# Side-chain swaps in a minibinder against MoaE

The target was the molybdenum cofactor biosynthesis protein MoaE from Alphaproteobacteria: MIITELKDEPFDPGAVLAPLNRLGGGGAASFVGLVRGDDGLVELLLEHHPDMTLPSMQRLVDEAVQRWSLLGAIVLHRHGPMEPGEAIVAVGTAAAHRHAALESCAFLIDRLKTEATFWKRERFADGRTRWVEPRPSDDEAARRWGAAIAPPGPTL

The starting design was a helical minibinder of 68 residues: SEEEARREFYRAARDFIEALRRNPDYGDPDVIEAFIEFSRALQRFLAAVESEESPEEERKKAFREVTQ

The site on MoaE included two strand tryptophans, Trp119 and Trp131, flanked by a helical patch around Met52 and a loop carrying Glu133 and Pro134. The binder laid its second helix across this surface, forming salt bridges with target Arg59 and Asp139, while its third helix added contacts along the strands.

All structures and effects were computed rather than measured, by comparing how modelled interfaces ranked. Each variant was made from the best design so far and judged against it, and only improvements were carried forward.

## 1. F63Y

F63Y, in the binder's third helix, was predicted to be tolerated, with no gain to justify keeping it. Phe63 had rested against target Glu47, Trp119 and Trp131. Tyrosine added a hydrogen bond to Glu47 but left both tryptophans, so a new polar contact may have offset lost aromatic packing.

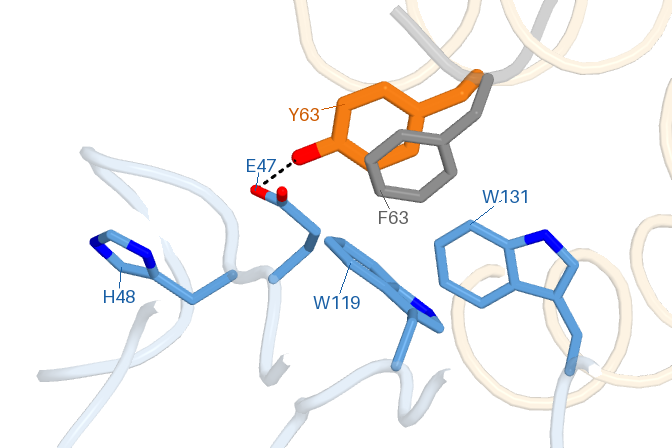
F63Y near target Glu47, Trp119 and Trp131, with the old side chain in gray, the new one in orange and target residues in blue. Only one of the repeated predictions is pictured each time, with dashes for its possible hydrogen bonds; the discussion ignores those that don't recur across predictions.

## 2. R44G+R59K

The pair R44G+R59K was predicted to weaken binding. Binder Arg44, in the second helix, had leaned on target Pro134, and binder Arg59, in the third, had grazed target Thr129. Neither replacement held a lasting contact. Glycine both removes packing surface and tends to destabilize helices, although its share of the loss was not isolated.

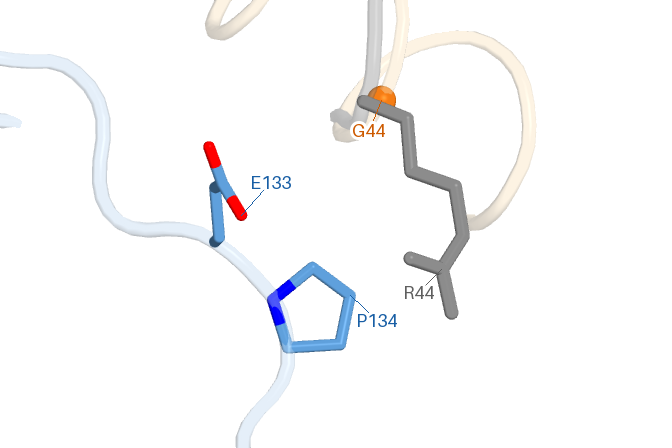
R44G beside target Glu133 and Pro134.

## 3. A47I

A47I was predicted to be severely damaging. Ala47, in the binder's second helix, had sat against target Glu133, and with isoleucine there the binder could not be placed reliably. A larger, β-branched side chain may not have fitted where the helix ran close to the target.

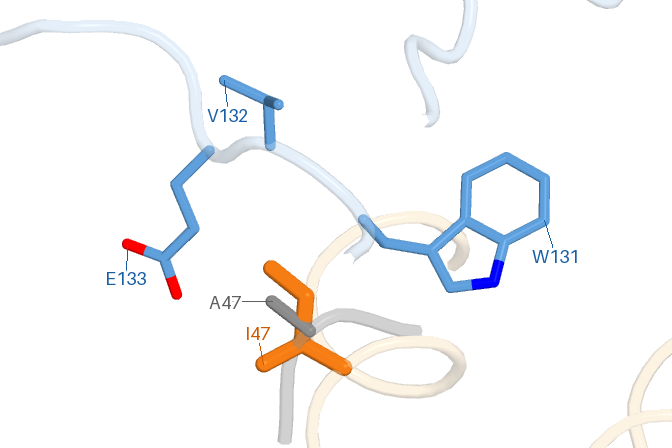
A47I with target Trp131, Val132 and Glu133.

## 4. E50D

Predicted binding was essentially unchanged by E50D, which was not retained. Like glutamate, aspartate in this binder loop lay against target Arg130 and Trp131 and hydrogen-bonded to the Trp131 backbone. Binder Ile36 also picked up contact with target Arg59. The loop apparently accommodated the shorter acid.

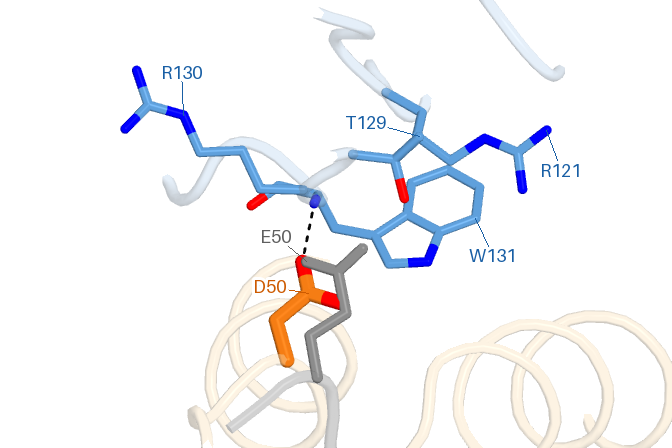
E50D next to target Thr129, Arg130 and Trp131.

## 5. R40L

With R40L, binding was predicted to weaken. Arg40, in the binder's second helix, had touched target Pro134 and formed a salt bridge with target Asp139. Leucine preserved only the proline contact, which suggested that the charge pair was the more valuable part of the arginine's contribution.

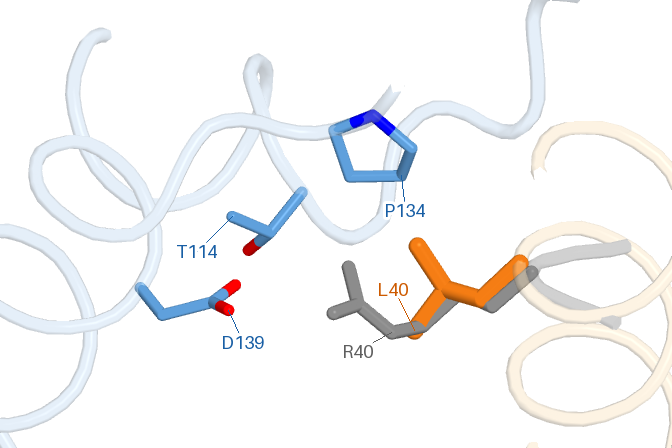
R40L with target Thr114, Pro134 and Asp139.

## 6. I17V

I17V, in the binder's first helix, was predicted to strengthen binding, and this variant became the best design so far. Neither side chain had a stable contact with MoaE, but the pose shifted. Binder Leu46 reached target Trp119, binder Ala47 met target Trp131, and binder Ser51 made a backbone hydrogen bond to that same Trp131. Binder Glu50 gave up its own bond to Trp131 and its contact with target Arg130.

Trimming one carbon may have changed how the helices settled together, improving the fit to the tryptophans indirectly.

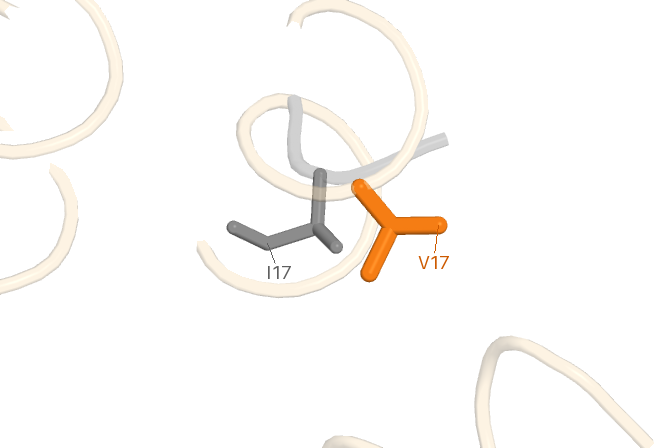
I17V, with the old binder laid onto the new pose and no target residue near enough to draw.

## 7. E56R

A large loss of binding was predicted for E56R. In the shifted pose, Glu56 of the binder's third helix had no regular partner on MoaE, and arginine only brushed target Trp131. The losses lay elsewhere: binder Leu46 left target Trp119, binder Pro55 left target Glu47, and binder Ser51 lost its hydrogen bond. The charge reversal may have unseated this end of the interface.

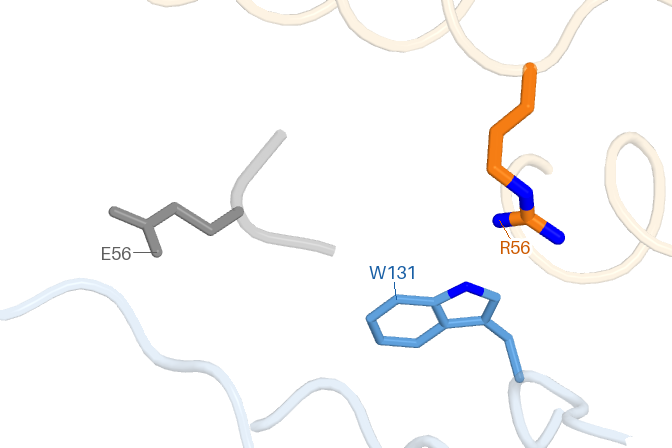
E56R near target Trp131, with the old binder laid onto the new pose.

## 8. E37R

E37R, in the binder's second helix, was predicted to be highly damaging. Neither residue engaged the target steadily, yet the same contacts of binder Leu46, Ser51 and Pro55 disappeared. Binder Glu50 regained its earlier interactions and added a hydrogen bond to target Thr129, evidently without compensating. Local contacts did not explain the result, though altered charge could have moved the binder.

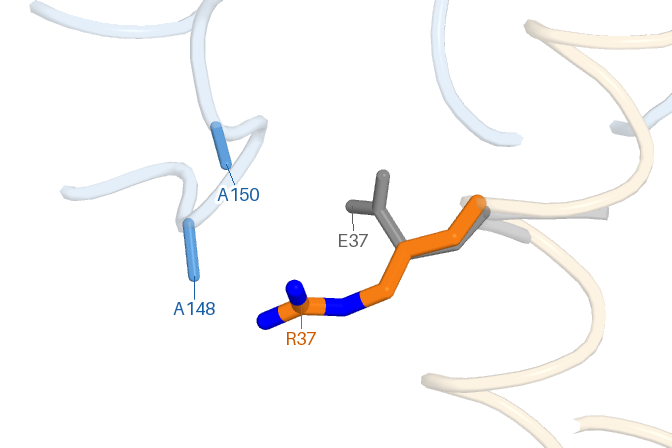
E37R with target Ala148 and Ala150.

## 9. I32L+E53Q

Together, I32L+E53Q were predicted to weaken binding greatly. Ile32, in the binder's second helix, had nestled among target Met52, Pro55, Ser56 and Arg59, whereas Glu53, in a binder loop, had only skimmed target Trp131. The variant yielded no trustworthy pose. Leucine's different branching may have suited the helical patch poorly, but the lost charge could also have mattered.

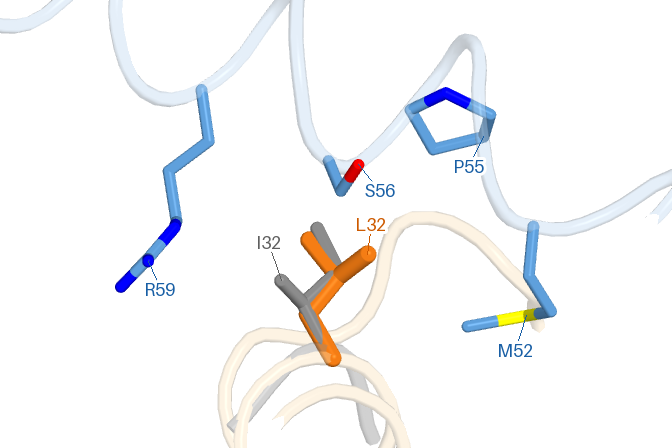
I32L among target Met52, Pro55, Ser56 and Arg59.

## 10. E33R+Q43R

The second-helix swaps E33R+Q43R were predicted to be very damaging. Binder Glu33 had lain at the edge of target Arg59. Binder Gln43 had fitted against target Trp119, Glu133 and Pro134 while hydrogen-bonding to the Val132 backbone. No dependable arrangement emerged for the variant, so charge repulsion at position 33 and crowding at position 43 remained conjectures.

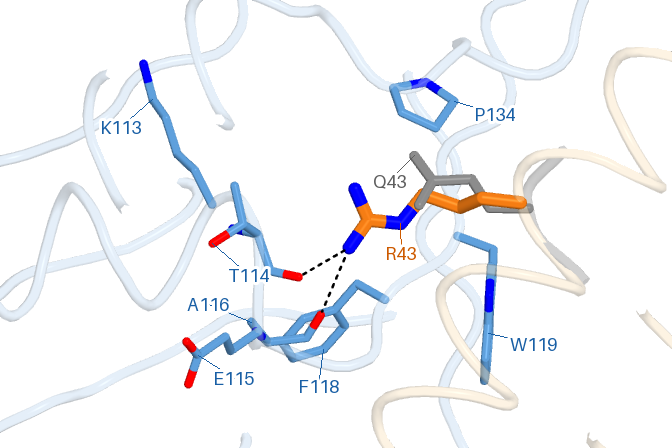
Q43R with target residues including Glu115, Phe118, Trp119 and Pro134.

## 11. Y26P+R59M

Y26P+R59M was predicted to be advantageous, and both swaps joined I17V in the best design so far. In a binder loop, Tyr26 had rested on target Asp51 and Met52; proline made only glancing contact with these and target Pro55. In the binder's third helix, Met59 kept the arginine's contact with target His49 and added target Trp119. Binder Ile32 lost touch with target Met52.

Flexible, nonpolar methionine suits an indole ring, and proline can stiffen a loop. Either effect, or both, could have produced the gain.

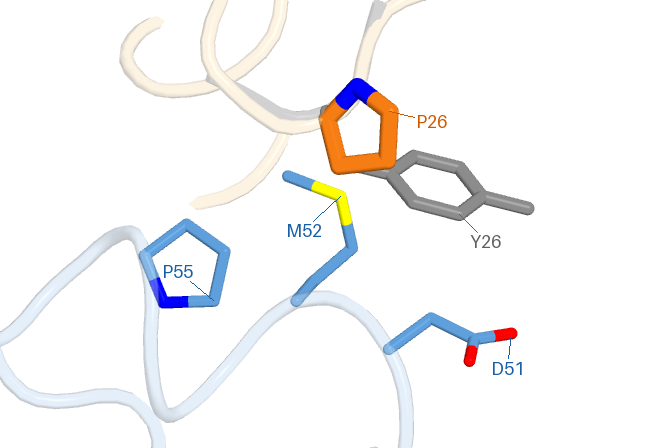
Y26P beside target Asp51, Met52 and Pro55.

## 12. E33W+F35L

E33W+F35L, both in the second helix, was predicted to be tolerated but was not adopted. Binder Trp33 exchanged the glutamate's salt bridge with target Arg59 for packing along target Ile149 to Pro152, a stretch that binder Asp30 and Ile32 also reached. Binder Leu35 kept target Met52 and Thr117 but lacked the phenylalanine's contacts with His49 and Trp119. Binder Val31 and Ile32 also lost contacts on the helical patch. New packing near the target's C-terminus seemed to balance these losses.

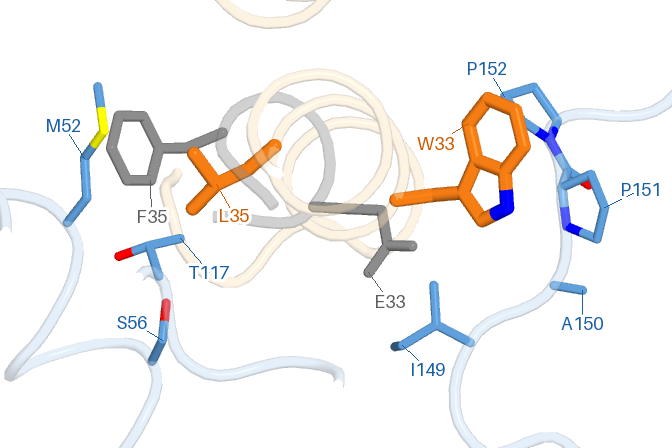
E33W+F35L with target Met52, Thr117 and Ile149 to Pro152.

## 13. P26T+S51W

Weaker binding was predicted for the loop swaps P26T+S51W. Binder Thr26 settled on target Met52, which proline had only grazed, but binder Trp51 lost the serine's backbone hydrogen bond to target Trp131 and found no lasting substitute. Binder Ala47 also left Trp131. Loosening there may have outweighed a new salt bridge from binder Glu52 to target Arg121 and contact between binder Arg40 and target Pro134.

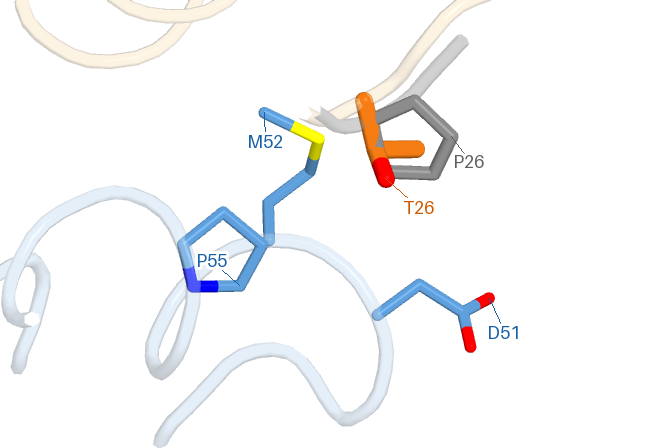
P26T near target Asp51, Met52 and Pro55.

## 14. L42R+E53D

L42R+E53D was predicted to weaken binding sharply. Leu42, in the binder's second helix, had covered part of target Trp119, while the binder's loop residue Glu53 had scarcely reached target Trp131. The variant's position on MoaE was uncertain. Forcing a charge into a nonpolar contact was a plausible cause, although the swaps were not tested separately.

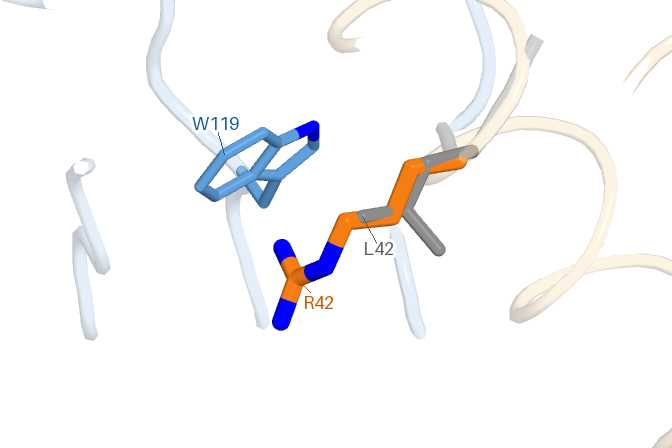
L42R beside target Trp119, with the variant laid onto the earlier design's pose.

## 15. Q43E+L46M

The combination Q43E+L46M, in the second helix, was predicted to be damaging. Binder Glu43 stayed against target Trp119 and Pro134 but lost Glu133 and the hydrogen bond to the Val132 backbone. Binder Met46 kept target Trp131, whereas leucine had spanned both tryptophans. A carboxylate cannot donate a hydrogen bond as an amide does and may have been repelled by Glu133, so each swap offered a possible explanation.

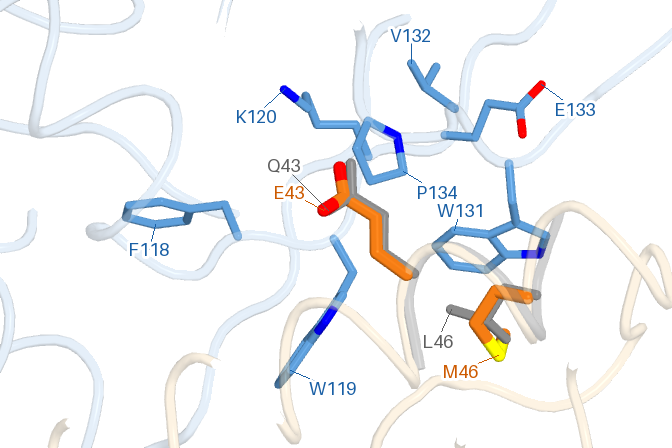
Q43E+L46M with target Trp119 and Trp131 to Pro134.

## 16. I36T+Q43M

For I36T+Q43M, also in the second helix, the prediction was much weaker binding. Binder Ile36 had pressed against target Glu115, while threonine only brushed that residue and its neighbors Thr114 and Thr117. Binder Met43 occupied the glutamine's niche but could not hydrogen-bond to target Val132. Although binder Arg40 gained contact with target Pro134, thinner packing and an unpartnered backbone group probably cost more.

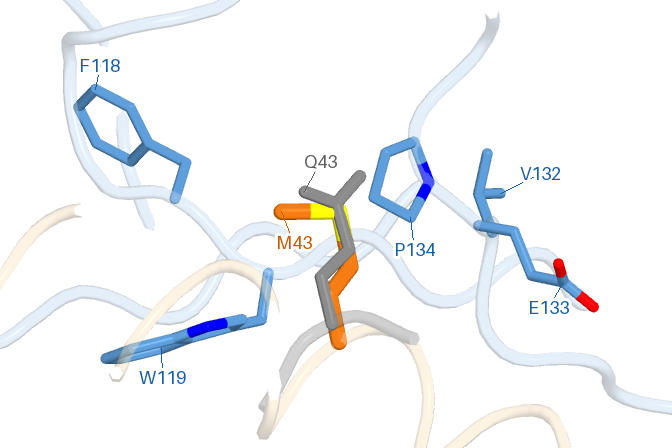
Q43M among target Trp119, Val132, Glu133 and Pro134.

## 17. F35Y+E50T

F35Y+E50T was predicted to weaken binding. In the binder's second helix, Tyr35 retained target His49 and Met52 but lost Thr117 and Trp119. In the binder loop, Glu50 had again been touching target Arg130 and bonding to the Trp131 backbone; threonine did neither. Binder Ser39 lost a hydrogen bond to target Trp119, and binder Ile32 and Ala47 left target Ser56 and Trp131, respectively. The added hydroxyl, the shortened loop side chain or both may have displaced the helix.

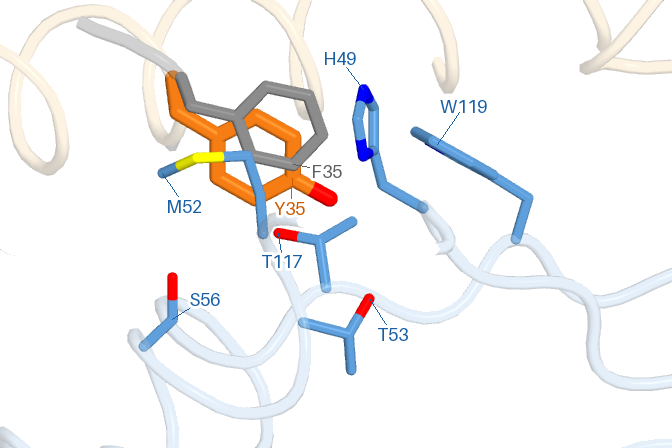
F35Y with target His49, Met52, Thr117 and Trp119.

## 18. S39T+E50Y

S39T+E50Y was predicted to be strongly damaging. In the binder's second helix, Thr39 kept the serine's packing against target Thr117 and Trp119 and its backbone hydrogen bond, but lost the other hydrogen bond to Trp119. Binder Tyr50 held none of the glutamate's loop contacts. Binder Phe35 left target Trp119 and binder Ala47 left target Trp131, while binder Arg40 gained target Pro134. Threonine's extra methyl may have crowded a close fit, though the change at position 50 could have contributed as well.

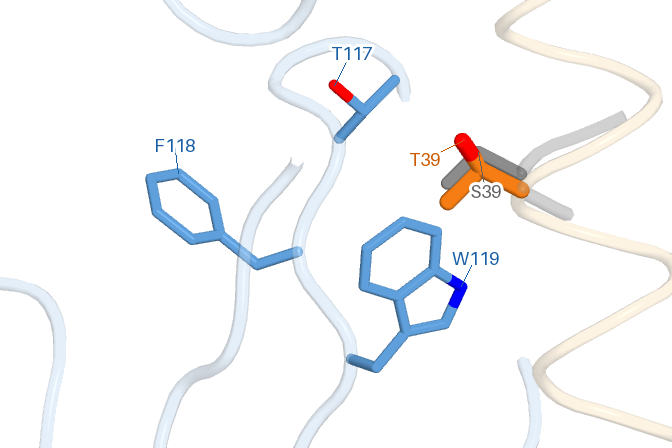
S39T against target Thr117, Phe118 and Trp119.

## The resulting design

The best design overall came from variant 11 and carried I17V+Y26P+R59M: SEEEARREFYRAARDFVEALRRNPDPGDPDVIEAFIEFSRALQRFLAAVESEESPEEEMKKAFREVTQ

It was predicted to bind far better than the starting design, and its interface was modelled with confidence. Binder Pro55 and Met59 now supplied the third helix's contacts in place of Glu56, Phe63 and Thr67, and binder Phe16 reached target Met52.

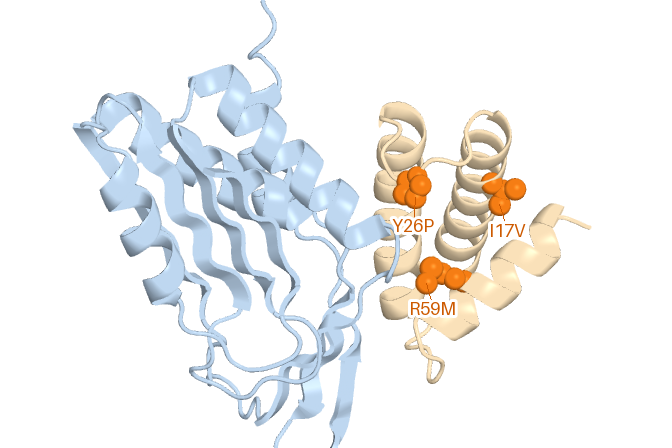
The whole final complex, with the target in pale blue, the binder in pale orange and side chains that differ from the start as orange spheres.

## What MoaE asks of a binder

The predictions favored nonpolar cover for target Trp119 and Trp131, supplied by binder Phe35, Leu42, Leu46, Pro55 and Met59, with a small alanine at position 47. Binder Val31 and Ile32 served the target's helical patch, and binder Ile36 lay against target Glu115.

Around this packing, they favored well-matched polar groups on the binder: serine at 39 for target Trp119, glutamine at 43 for the target Val132 backbone, and arginine at 40 for target Asp139. The binder loop held target Trp131 through Ser51 and an acid at position 50, where aspartate served as well as glutamate in the starting design. The evidence for Arg40 and Ala47 came from single swaps, whereas most other preferences rested on paired swaps or contacts alone and were less certain.

The predictions disfavored bulk at binder position 47, arginine in place of binder Glu37 or Glu56, and variants that put a charge at position 42 or gave up the hydrogen bonds at 39 and 43. They also favored valine over isoleucine at binder position 17, away from the target, which suggested that residues setting the lie of the helices deserved as much care as those touching MoaE.